The target is a DoxX family membrane protein from Actinomycetes.

Target sequence: MRIHIRDLPTRLATGAYILHTGLEKWHGNEEQAQRVHGVAAGAFPLFAKVSPATFLKALALAEIGVGAALLTPVVTNRLAGAALTAFAGGLVTMYLRTPALHKPHSVWPTPAGIGVSKDVWMLAIGLGLLADHDGESDR

Starting nanobody sequence: QWQLVESGGGLVQAGGSLRLSCTASGFTSSIILMGWYRQTAGNEREWVAFIADDGYAGYADSVKGRFTISRDNAKNTVYLQMNSLKPEDTAVYYCAAWHSYRLEFSWGQGTPVTVSS

The predicted pose of the binder on its target:
Amino acid sequence: MRIHIRDLPTRLATGAYILHTGLEKWHGNEEQAQRVHGVAAGAFPLFAKVSPATFLKALALAEIGVGAALLTPVVTNRLAGAALTAFAGGLVTMYLRTPALHKPHSVWPTPAGIGVSKDVWMLAIGLGLLADHDGESDR
Amino acid sequence: QWQLVESGGGLVQAGGSLRLSCTASGFTSSIILMGWYRQTAGNEREWVAFIADDGYAGYADSVKGRFTISRDNAKNTVYLQMNSLKPEDTAVYYCAAWHSYRLEFSWGQGTPVTVSS
Repeated sequence: MRIHIRDLPTRLATGAYILHTGLEKWHGNEEQAQRVHGVAAGAFPLFAKVSPATFLKALALAEIGVGAALLTPVVTNRLAGAALTAFAGGLVTMYLRTPALHKPHSVWPTPAGIGVSKDVWMLAIGLGLLADHDGESDR
Repeated sequence: QWQLVESGGGLVQAGGSLRLSCTASGFTSSIILMGWYRQTAGNEREWVAFIADDGYAGYADSVKGRFTISRDNAKNTVYLQMNSLKPEDTAVYYCAAWHSYRLEFSWGQGTPVTVSS
């Protein structure tokens, strides 16, 4: 069995949500592209090498890919968890490196950071899936 | 109040060069990303180049090899050296800067560049 029943709520809910947000970003406008790219380039200067429009499309594809991996039964918990962990780890790092998103000297969010701060839950889900070995007995 | 002031635009013949500059003032925090957009009449603004505070720079495909972006962090100034200019480079060039504490771009008023054949 590729996915246990206990994993269905996690993979379905997380995968559907991420897939949806990726599809929305695929159709995002230039204003959204500039904001998303600016936050990302502030945390990871390498992204200065790409345009805001290209960055938004690339991010959208990454989100669609991670969401689809979570929703695809043949994709193991280890592989889907690894993808989600990498993606969410990047977002948590971006959150921590962006002063406007969290309170001074704190990990707790400002109003602007509430959405991104919740990627800690996505990171936890990814690590949980990554730690779960395929073929383990149902105990 | 935060301001971006562009200079260096003008009229130049095809094959010529121009150097644009943009100075940011009134900022209380580091400016992480500075760059340039351009706009022709009836069209949306087009990304030209960005440079991060550590020197990573990126260019639109249409200007690679001809334009060079650089910055002086001590002066909060970004430069765009435009070489081998073509008539299709004719546009109003806008300076842009990303503010980490406000999560928004600031824009300059624009400096016109005209490249005649």

All structures, and all gains or losses of binding, are computed rather than measured.

## Trial 1: position 56

Our model suggests that Y56→T enhances recognition of the target. In CDR2, tyrosine lies against target P45, L46 and K49; threonine gives up L46 and keeps the others. A compact side chain apparently suits this patch, and the variant becomes the working design.

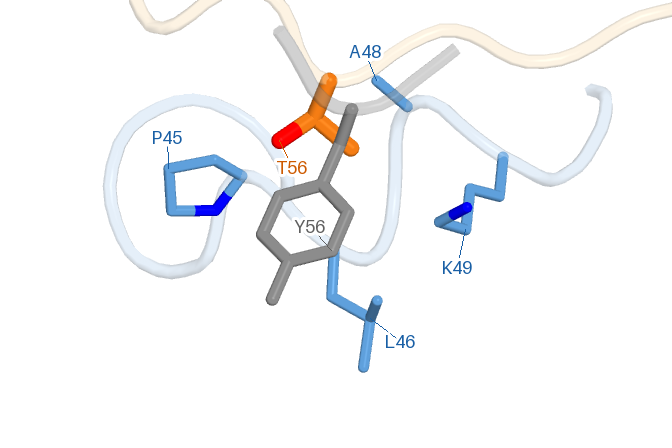
Y56→T, old side chain gray and new orange, with target P45, L46, A48 and K49 in blue. Throughout, dashed lines are the polar contacts of just the one model drawn; the text goes by what most predictions agree on, which may be fewer bonds.

## Trial 2: positions 100 and 102

S100→N + R102→L seems to enhance predicted affinity. In CDR3, serine grazes only target A100, whereas the longer asparagine brushes target G38, V39, G42 and R97 through A100. Binder position 102 makes no lasting contact either way. Their contributions cannot be separated, and both join the working design.

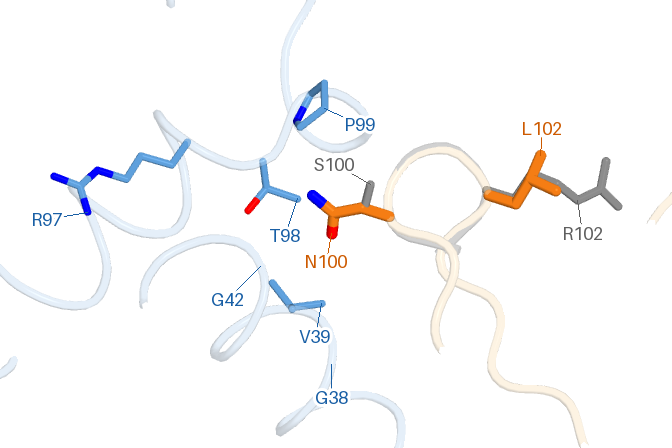
S100→N + R102→L with target G38, V39, G42 and R97 through P99.

## Trial 3: positions 33, 54 and 101

In brief, the prediction for L33→A + D54→Y + Y101→F is much worse. The original residues meet target A41 and A48, P45, and P99, respectively; the variant cannot be placed reliably. Shortening leucine may remove useful nonpolar packing, although any of the three could be responsible.

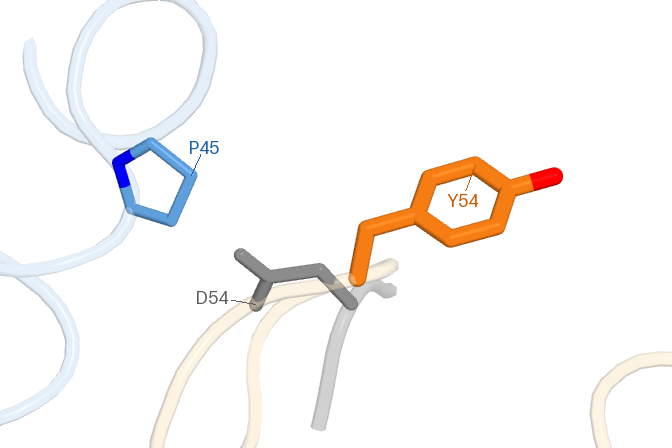
D54→Y, overlaid on the earlier pose, with target P45.

## Trial 4: positions 98 and 105

Our model suggests that W98→K + F105→Y severely hinders recognition. In CDR3, W98 covers target R35, G38 and V39 and hydrogen-bonds to the G38 backbone, while F105 rests on target Q34. No dependable complex emerges afterward. Glycine leaves backbone exposed, which plausibly suits a flat indole better than a flexible, charged lysine.

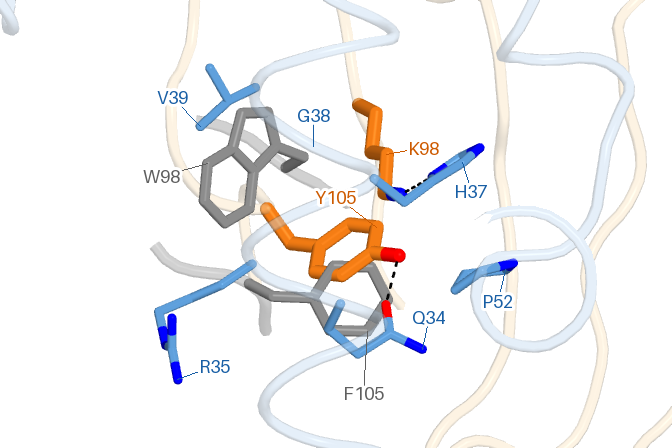
W98→K + F105→Y with target Q34, R35, G38 and V39.

## Trial 5: positions 50 and 57

F50→L + A57→M seems to diminish predicted affinity sharply. The CDR2 phenylalanine presses against target H37, A48 and P52; leucine merely skims the first two, suggesting that the ring's breadth matters. Binder position 57 still grazes target K49. Elsewhere, binder L33 loses target A48, and binder Y37 trades its hydrogen bond to target E30 for packing against Q34.

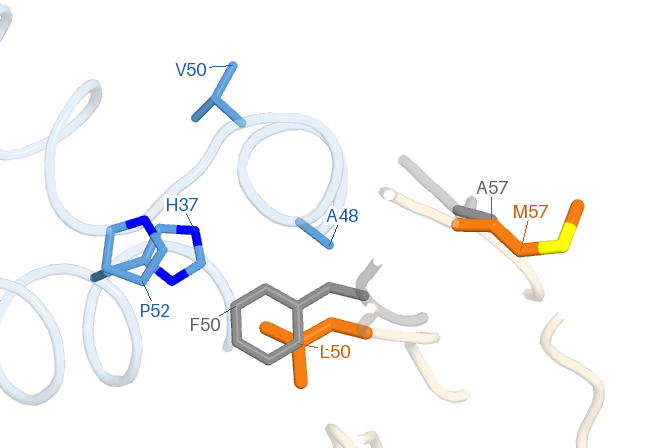
F50→L + A57→M with target H37, A48, V50 and P52.

## Trial 6: positions 32 and 54

In a word, the prediction for I32→V + D54→S is neutral. The smaller residues retain their respective contacts with target G42 and P45. Binder Y37 loses its hydrogen bond to target E30, so that bond may be dispensable. Neither mutation is kept.

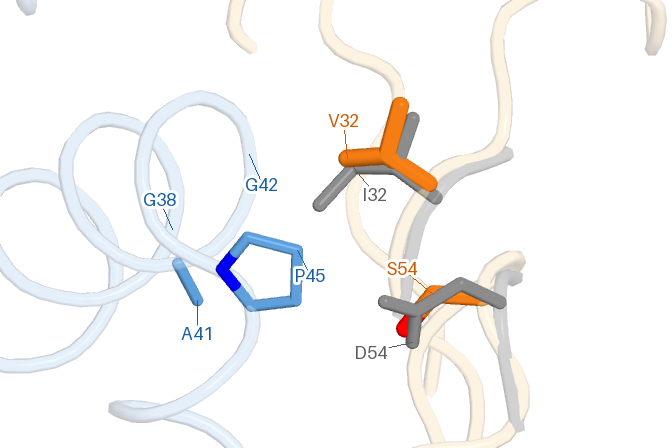
I32→V + D54→S with target G42 and P45.

## Trial 7: positions 56, 101 and 105

Our model suggests that T56→Y + Y101→E + F105→Y hinders recognition. The restored Y56 regains target L46, and binder Y105 keeps target Q34. Glutamate, however, loses the tyrosine's contact with target P99 and only brushes A100. Aromatic rings pack well against proline, so this loss may add to the cost of reversing trial 1.

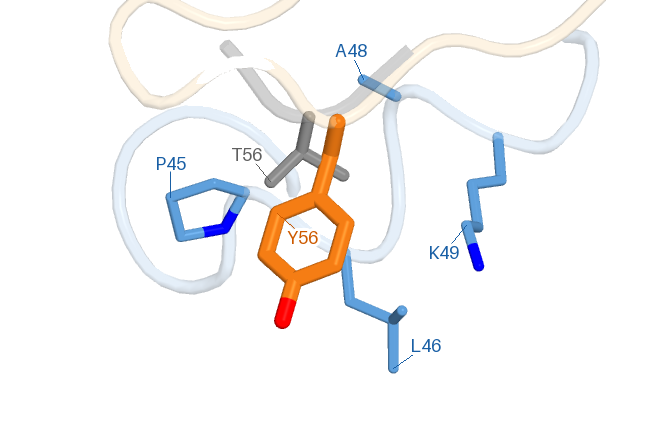
T56→Y with target P45, L46, A48 and K49.

## Trial 8: positions 58 and 100

G58→K + N100→Y seems to diminish predicted affinity greatly. Binder G58 lightly touches target A48 and K49, and binder N100 skirts two target segments. Both replacements add bulk where room may be scarce, and the variant finds no convincing placement.

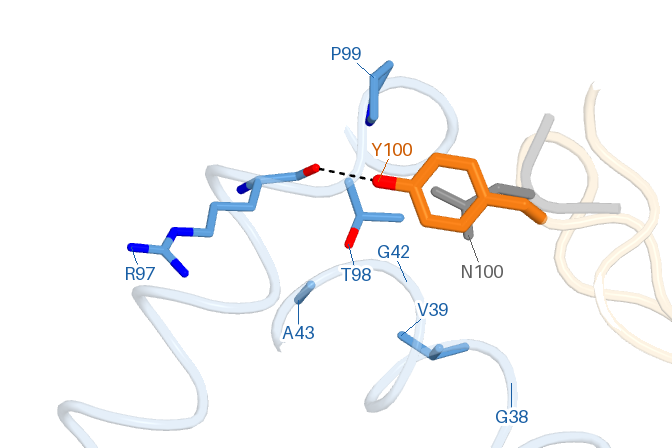
N100→Y with target G38, V39, G42 and R97 through P99.

## Trial 9: positions 57 and 105

The computed verdict on A57→L + F105→V is much worse. Alanine grazes target K49 and phenylalanine covers target Q34, but the variant's binding geometry is uncertain. Crowding by leucine and the short reach of valine are both possible causes.

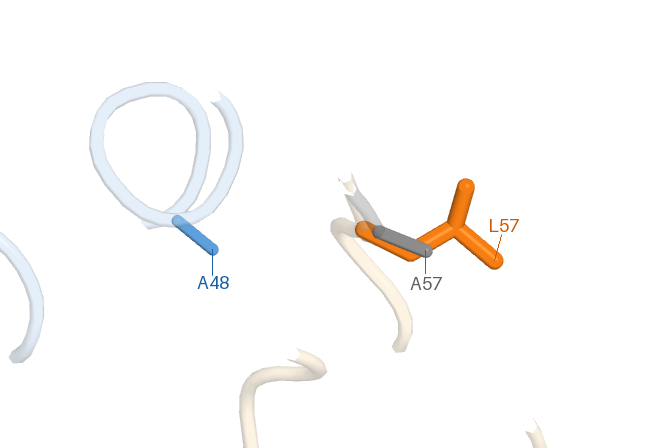
A57→L, overlaid on the earlier pose, with target A48.

## Trial 10: positions 32, 50 and 52

Our model suggests that I32→S + F50→M + A52→W strongly hinders recognition. No reliable complex is obtained. The mutations remove a nonpolar partner of target G42 and the ring against target H37, A48 and P52. They also put tryptophan where alanine already brushes target P45 and A48, perhaps overfilling that space.

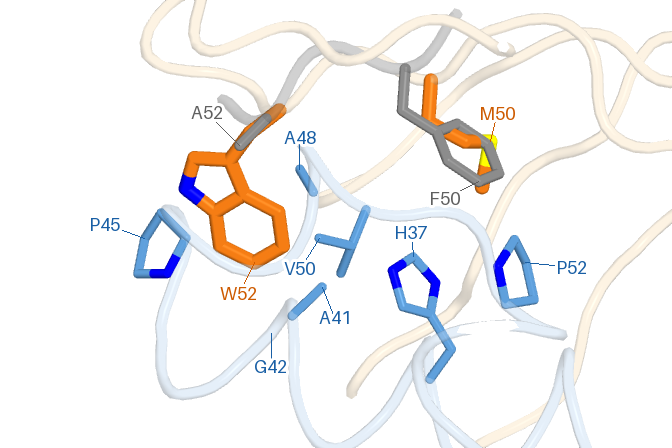
F50→M + A52→W with target H37, P45, A48 and P52.

## Trial 11: position 103

L103→W seems to diminish predicted affinity steeply. This CDR3 leucine rests on target A100; tryptophan also reaches V39, T98 and L101, and binder Y37 gains target Q34. The added contacts do not explain the loss, though the large ring may disturb how the loop sits.

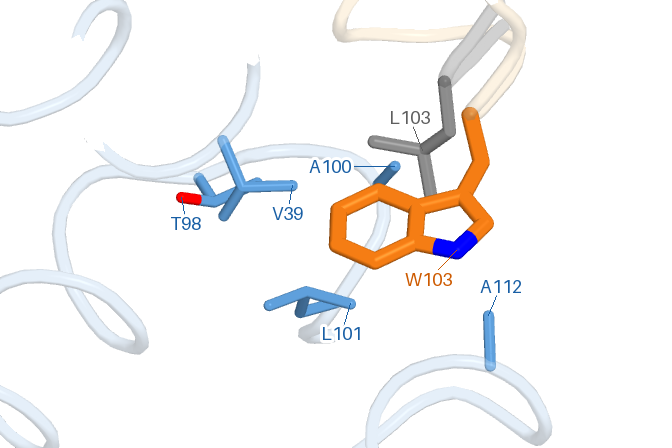
L103→W with target V39, T98, A100 and L101.

## Trial 12: positions 56, 98 and 103

In short, the prediction for T56→V + W98→M + L103→I is far worse. Valine adds target L46 and isoleucine adds target L101. Methionine keeps only target G38, losing R35, V39 and the backbone hydrogen bond, which its side chain cannot donate. That is a likely cause, although it is not isolated.

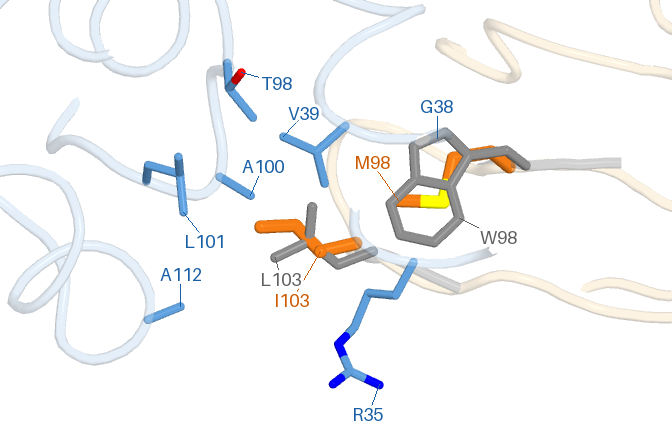
W98→M + L103→I with target R35, G38, V39, A100 and L101.

## Trial 13: positions 54, 56 and 105

Our model suggests that D54→F + T56→A + F105→T greatly hinders recognition. The original CDR2 pair shares target P45, and the phenylalanine meets target Q34. With no trustworthy structure for the variant, the effect of making that pair nonpolar cannot be told from that of losing the CDR3 ring.

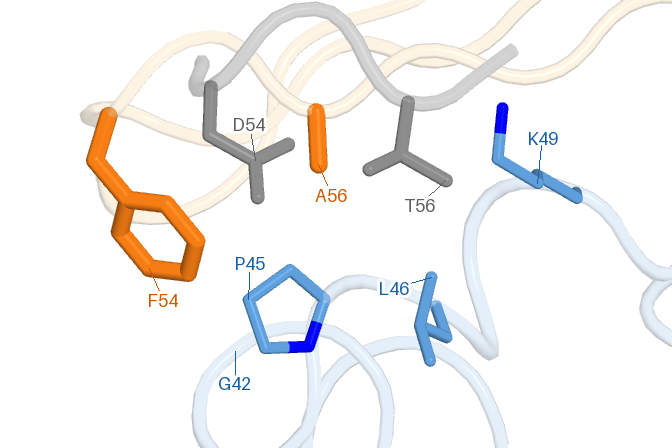
D54→F + T56→A with target P45, L46 and K49.

## Trial 14: positions 100, 103 and 105

N100→I + L103→F + F105→I seems to diminish predicted affinity markedly. Binder I100 settles on target T98, F103 exchanges target A100 for V39 and L101, and I105 retains target Q34. Binder W98 and Y37 lose their hydrogen bonds and L33 loses target A48, suggesting that repacking CDR3 unsettles the wider interface.

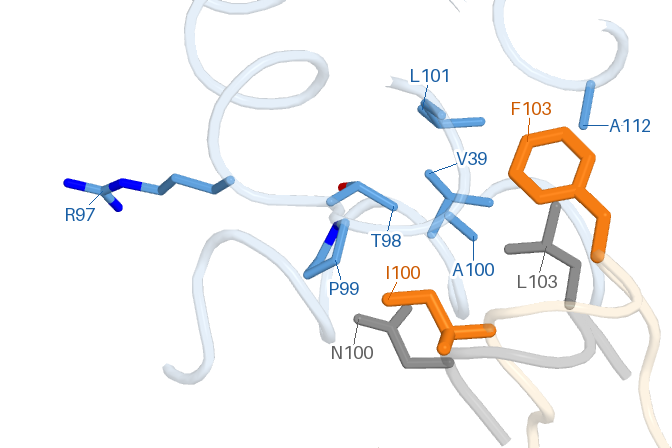
N100→I + L103→F with target V39, T98, A100 and L101.

## Trial 15: positions 52, 54 and 105

The computed verdict on A52→S + D54→S + F105→Y is far worse. The binder shifts, and these positions, formerly touching target P45, A48 and Q34 between them, lose all steady contact. Since D54→S is tolerated in trial 6, suspicion falls on the other two new hydroxyls or on the combination.

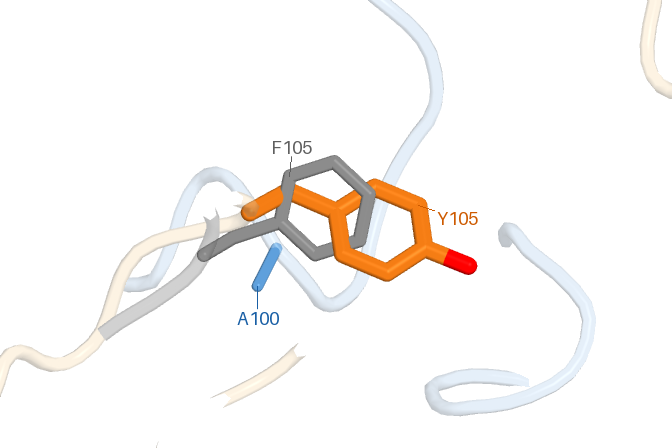
F105→Y, with the old binder overlaid on the new pose, and target A100.

## Trial 16: positions 58, 101 and 103

Our model suggests that G58→A + Y101→Q + L103→N severely hinders recognition. The variant has no well-defined placement. Polar amides are probably poor substitutes for the ring on target P99 and the leucine on target A100, while the added methyl may crowd target A48 and K49.

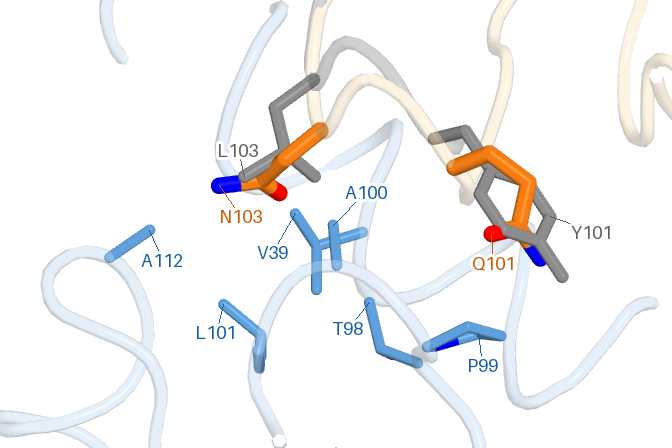
Y101→Q + L103→N with target P99, A100 and L101.

## Trial 17: position 58

G58→E seems to diminish predicted affinity drastically. Replacing the glycine beside target A48 and K49 is enough to leave no credible complex, despite possible attraction to that lysine. Variants carrying acidic, basic and small neutral replacements all fare badly, which points to limited space more than charge.

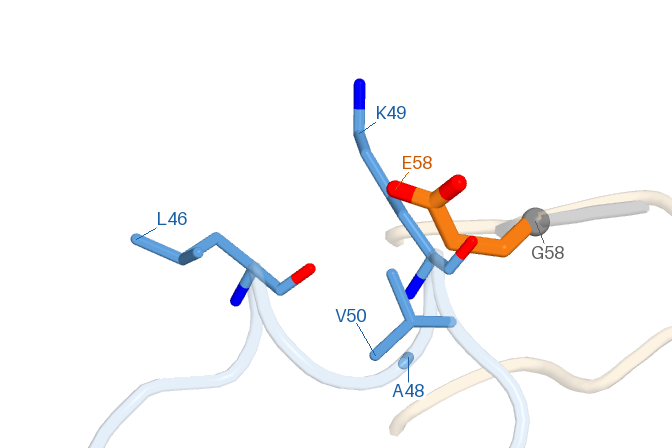
G58→E, overlaid on the earlier pose, with target A48 and K49.

## Trial 18: positions 29, 30 and 54

In a word, the prediction for S29→D + S30→G + D54→E is better. The two CDR1 positions make no lasting target contact before or after, and glutamate meets target P45 as aspartate does. The contacts leave the gain unexplained; charge or loop flexibility may contribute. All three mutations join the working design.

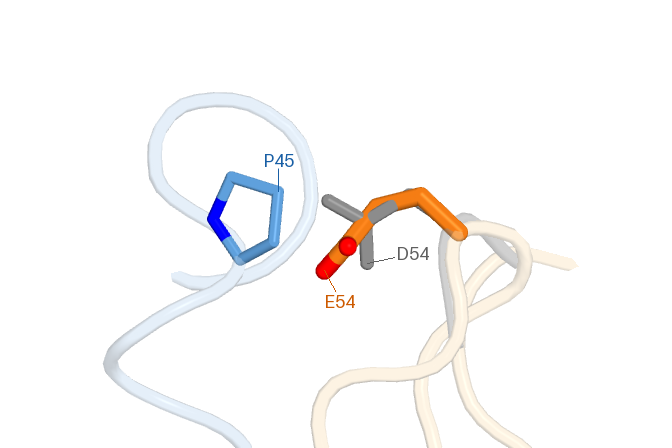
D54→E with target P45.

## What the target favors

The best design carries S29→D + S30→G + D54→E + Y56→T + S100→N + R102→L and is predicted to bind far better than the start, with a confidently modelled interface.

Final sequence: QWQLVESGGGLVQAGGSLRLSCTASGFTDGIILMGWYRQTAGNEREWVAFIADEGTAGYADSVKGRFTISRDNAKNTVYLQMNSLKPEDTAVYYCAAWHNYLLEFSWGQGTPVTVSS

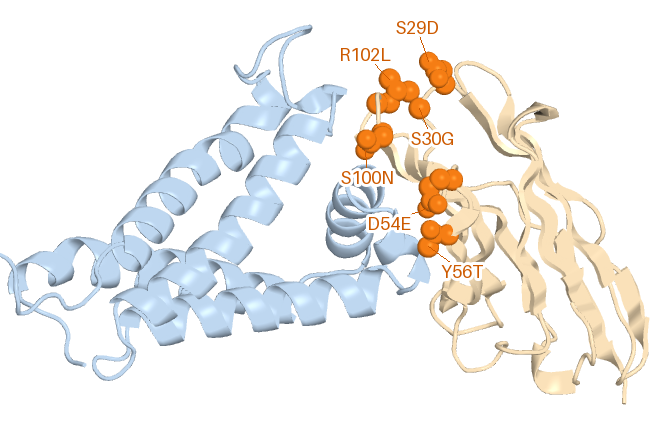
The final complex, target pale blue and binder pale orange, with side chains that differ from the start as orange spheres.

The predictions favor an aromatic binding face: W98 against target R35, G38 and V39 with its backbone hydrogen bond, F50 against target H37 and P52, Y101 against target P99, and F105 against target Q34. Most of this evidence comes from combined mutations. Framework W47, never varied, covers target V50 through P52, while the binder's aliphatic I32 and L33 meet target G42, A41 and A48.

Elsewhere on the binder, they favor glycine at 58, alanine at 52 and 57, threonine at 56, leucine at 103, and polar residues such as E54 and N100. They argue against stripping the central rings, giving position 58 a side chain, or enlarging position 103, even when the larger residue touches more of the target.